Designing a minibinder against a bacterial class I SAM-dependent methyltransferase

Our target is a bacterial class I SAM-dependent methyltransferase: MNQEINHPLPKAYVVIDNATKASGFTMASDIQTCSLLKTLAASKPAGKFLELGTGTGLSTAWILDGMDSDSTLVSIDNEAQFLAIAEDHLGQDPRLTLALTDGEDWVKNNLNQKYDYIFADTWHGKYLMLEEVLAMLNKGGYYIIDDMLPQPNWPEGHDLKAIKLIEDLEKRTDLVLTKQVWATGIVIAVKI

We start from this minibinder: MVTLPQPGGSKVIFSGLTREEARRHIRLARAFKARGEPLPDDADLRRAARDPRYDELAAEAAR

All structures and binding effects described here are computed predictions, and none is an experimental measurement.

We begin with S15->A + D55->R in the binder, and the variant ranks lower than the start. S15, on the binder's second strand, hydrogen bonds to target T101 and rests against it, while loop residue D55 has no steady partner on the target. The variant cannot be placed reliably. Losing the serine hydroxyl is a plausible cause, though the charge reversal may contribute.

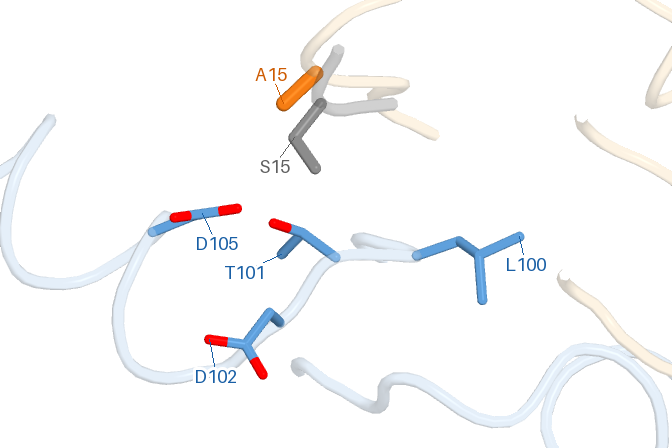
S15->A is laid onto the earlier pose near target T101 and D105, with the old side chain gray, the new one orange and target residues blue. Throughout, dashed lines are the polar contacts of just the one model drawn; the text goes by what most predictions agree on, which may be fewer bonds.

Next, Q6->M + E56->Y is predicted to improve binding and becomes the running best. On the first strand, methionine lies against target E87 just as glutamine does, and position 56, in the third helix, stays off the interface. Elsewhere, binder S15 gains a backbone hydrogen bond with target L100, and binder S10 loses its bond to target E87. The strand may sit better, but we cannot credit either substitution alone.

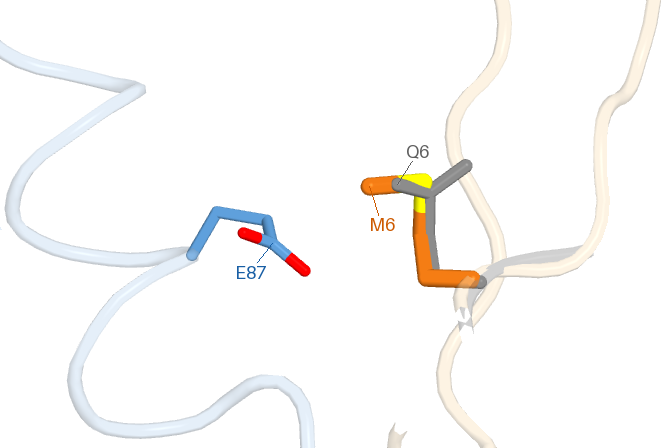
Q6->M is shown beside target E87.

With R46->S, predicted binding is much weaker. The arginine reaches from the binder's second helix to hydrogen bond with the backbone of target L100; with serine, no dependable binding pose emerges. Serine is presumably too short to span that distance, although arginine could also be supporting the binder's own fold.

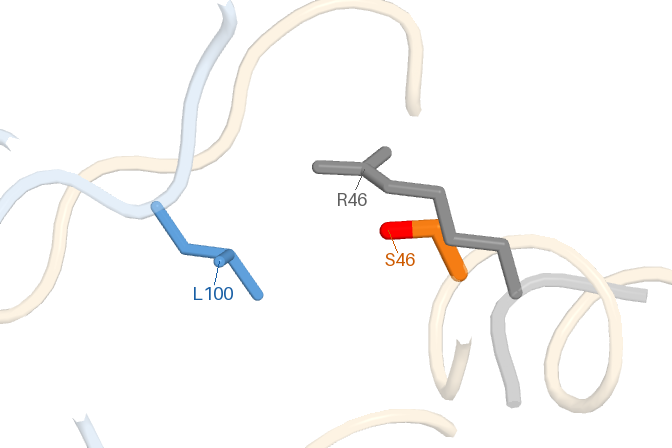
R46->S is shown with target L100.

The pair M6->G + G9->V is computed to be strongly unfavorable. In the running best, M6 leans on target E87, and G9 makes a backbone hydrogen bond with target G91. The variant's placement is uncertain. Glycine removes a packing side chain, and branched valine may crowd a close approach of backbones, so either could be responsible.

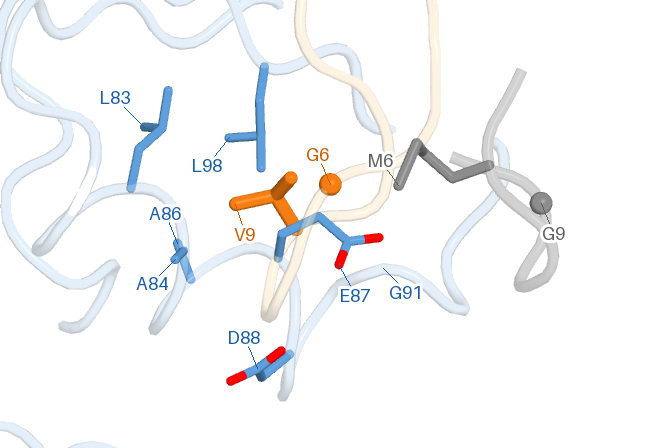
M6->G + G9->V is laid onto the earlier pose near target E87, D88 and G91.

Predicted affinity increases with E60->L, and we carry it forward. Neither side chain at this third-helix position steadily touches the target. Contacts shift elsewhere: binder L39 and D42 settle against target A80, and D42 also meets target L100 as binder H25 leaves it. The effect seems indirect, and the contacts do not reveal how leucine produces it.

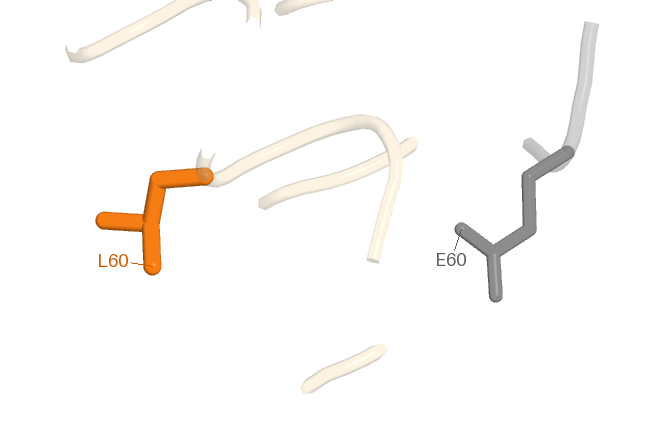
E60->L is shown with the old binder laid onto the new pose and no target residue near enough to draw.

Now take G8->A + R19->P, which ranks far lower than the running best. Loop residue G8 only grazes target G91, Q92 and D93, and R19, in the binder's first helix, makes no lasting target contact. The variant finds no convincing pose. I would suspect the backbone, since proline can disturb a helix and alanine disfavors some turns open to glycine.

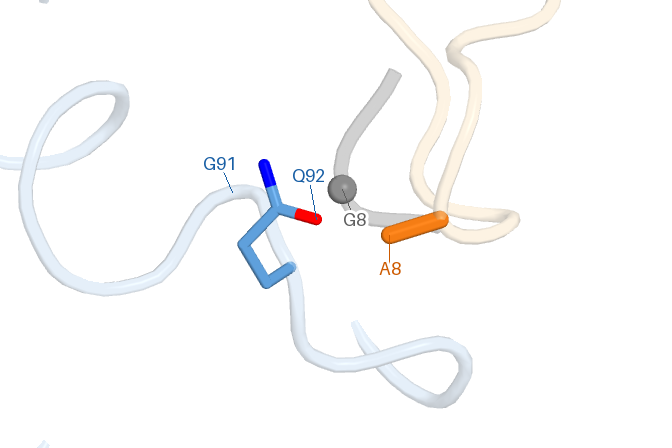
G8->A is shown near target G91 and Q92.

At the binder's N-terminus, M1->Q is predicted to impair binding. Methionine nestles against target T101 and W106, whereas glutamine merely brushes target W106, N109 and N110. The side chains are similar in length, which suggests that the tryptophan surface prefers a nonpolar partner to an amide. We keep methionine.

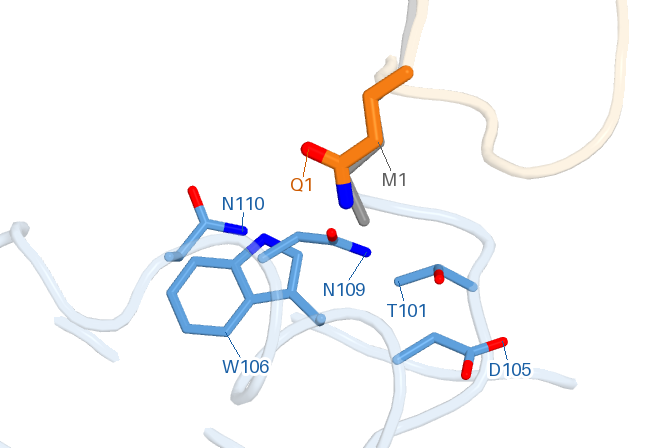
M1->Q is shown among target T101, W106, N109 and N110.

For L39->Y, predicted affinity decreases. This loop leucine sits against target A80 and Q81, with a backbone hydrogen bond to Q81. Tyrosine keeps the packing and extends it to target A84, but the hydrogen bond disappears, and binder H25 replaces D42 against target L100. The larger ring may displace the loop, so touching more surface need not help.

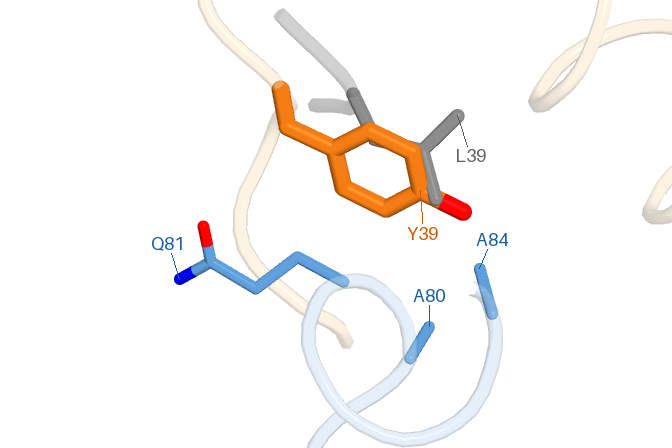
L39->Y is shown against target A80, Q81 and A84.

On its own, G8->A is computed to be highly unfavorable. Glycine's light touch on target G91, Q92 and D93 again gives way to an unresolved pose, so the added methyl is enough without the proline. Probably this loop needs a conformation, or a close fit, that alanine cannot manage.

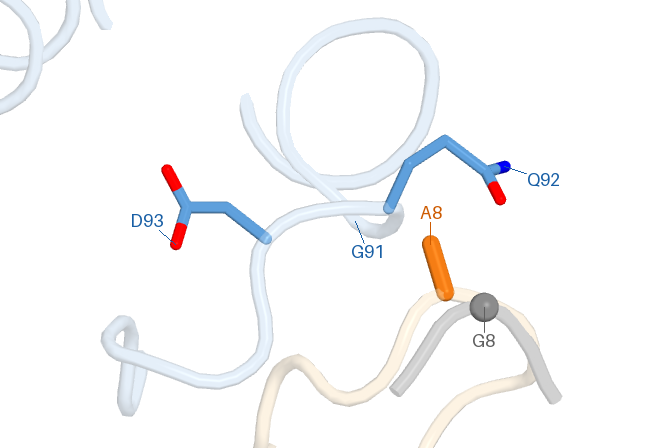
G8->A is laid onto the earlier pose beside target G91, Q92 and D93.

Predicted binding is far weaker with F14->W + P40->I. Binder F14, on the second strand, makes a hydrophobic contact with target L100, while loop residue P40 skims target Q81. The new complex is too uncertain to assign contacts. Tryptophan may be too bulky, or the loop may need proline's rigidity; this variant cannot separate the two.

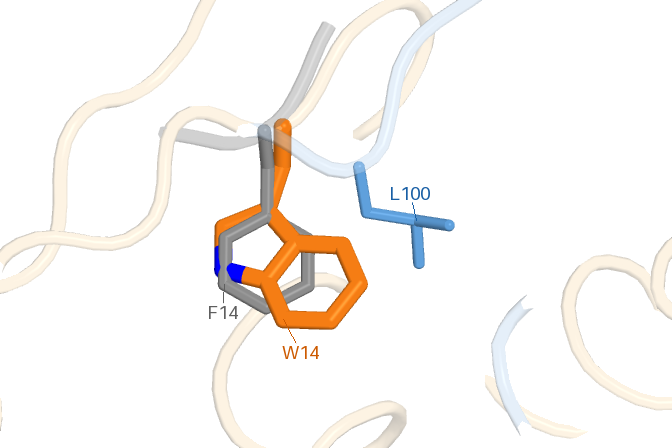
F14->W is shown next to target L100.

K11->Y + S15->L ranks much lower. Binder K11 pairs its backbone with target L96 and L98 and lies across T97. Binder S15 bonds to the backbone of target L100 and to T101. After the substitutions, the binder has no well-defined position. Leucine cannot supply a side-chain hydrogen bond, which echoes the earlier alanine, but tyrosine could also upset the strand pairing.

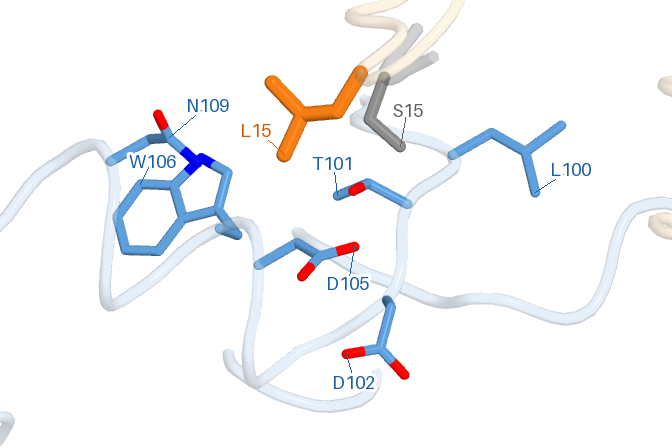
S15->L is shown near target L100, T101, D105 and W106.

In the binder's second helix, D42->T is computed to be favorable and joins the running best. Aspartate rests on target A80 and L100. Threonine stays against A80 and hydrogen bonds to its backbone and to target E79. A neutral hydroxyl likely suits that acidic neighbor better than another negative charge. Binder R46 loses its bond to the target L100 backbone here, so that bond alone may not explain the R46->S result.

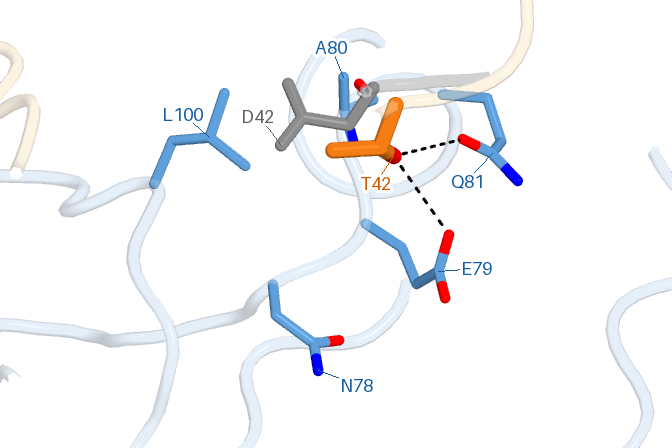
D42->T is shown with target E79, A80 and L100.

With S15->N + L57->I, predicted binding is stronger, and both substitutions are kept. Asparagine preserves serine's packing and hydrogen bond with target T101 and adds a hydrogen bond to target D105. Position 57, in the third helix, has no stable target contact either way. The longer polar side chain is the likelier explanation, though it is not tested alone.

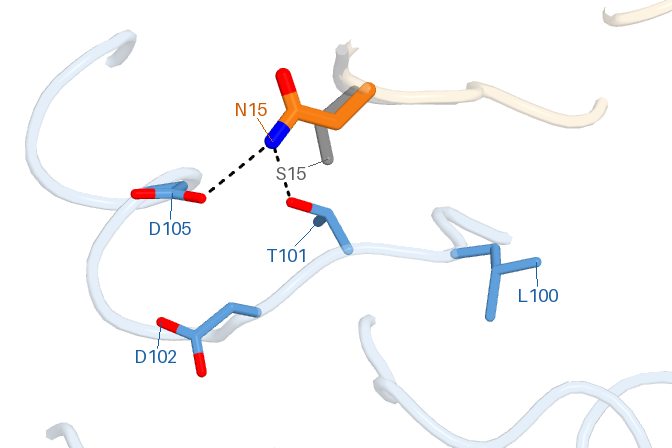
S15->N is shown beside target T101 and D105.

Predicted affinity decreases sharply for M6->Y + T42->S. Beforehand, M6 contacts target E87, and T42 bonds to target E79 and A80; afterward, no trustworthy pose remains. Serine retains the hydroxyl but lacks the methyl that may orient it and help it pack. Equally, tyrosine may fit poorly where flexible methionine sits.

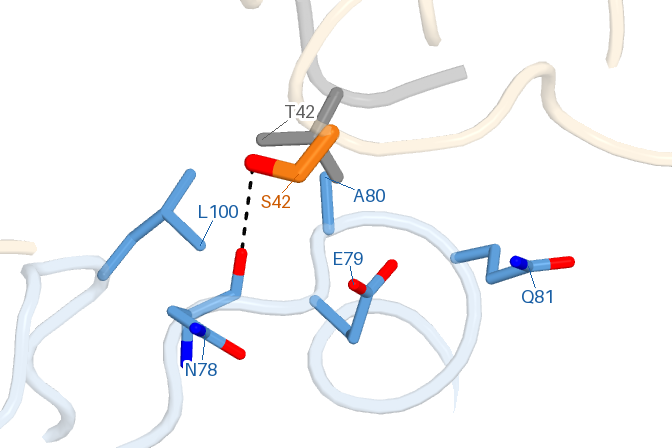
T42->S is shown near target N78, E79 and A80.

L39->V is predicted to impair binding severely. Leucine presses against target Q81, while the shorter valine hardly reaches Q81 or A84. Binder T42 also loses its bond to target E79 and its packing on A80, gaining a bond to the target N78 backbone. Since tyrosine ranks lower too, leucine's size and shape seem to help position this region.

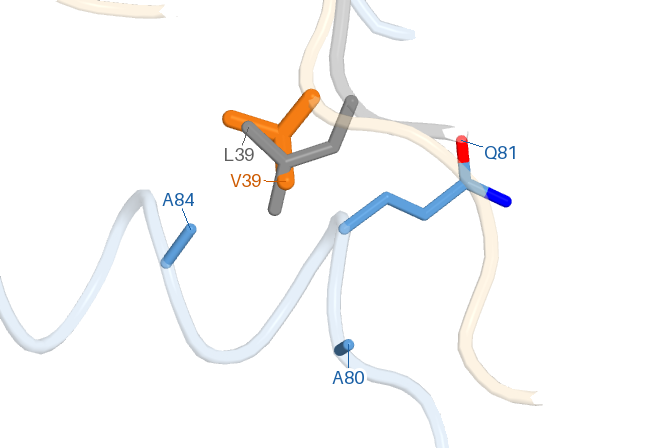
L39->V is shown with target A80, Q81 and A84.

The best design overall carries Q6->M + S15->N + D42->T + E56->Y + L57->I + E60->L. It ranks far higher than the start, and its interface is predicted with confidence.

Here is its sequence: MVTLPMPGGSKVIFNGLTREEARRHIRLARAFKARGEPLPDTADLRRAARDPRYDYIAALAAR

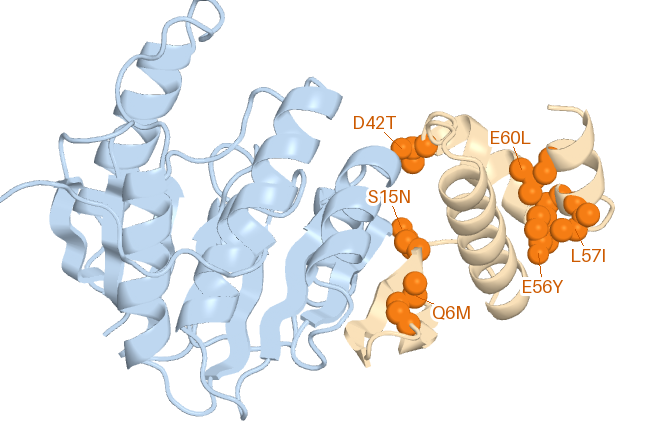
The whole final complex shows the target in pale blue and the binder in pale orange, with side chains that differ from the start as orange spheres.

So what does this target want from a binder? The predictions favor a strand, running through binder G9, S10, K11 and I13, that pairs its backbone with target G91, L96, L98 and L100. Around it they favor nonpolar side chains of fitting size: M1 on target W106, M6 along target E87, F14 on target L100 and L39 on target Q81. They also favor neutral hydrogen-bonding groups facing acidic residues, with N15 reaching target T101 and D105, and T42 reaching target E79 and the A80 backbone. Binder K33 forms a salt bridge with target D88, though no variant tests it.

The predictions also favor keeping binder G8 and R46, and avoiding glutamine at position 1 or tyrosine or valine at 39. Less certainly, because the evidence comes from paired substitutions, they argue against a nonpolar residue at 15, glycine at 6, or added bulk at 6, 9, 11 and 14. And they favor leucine at binder position 60, which suggests that residues away from the target can shape the interface too.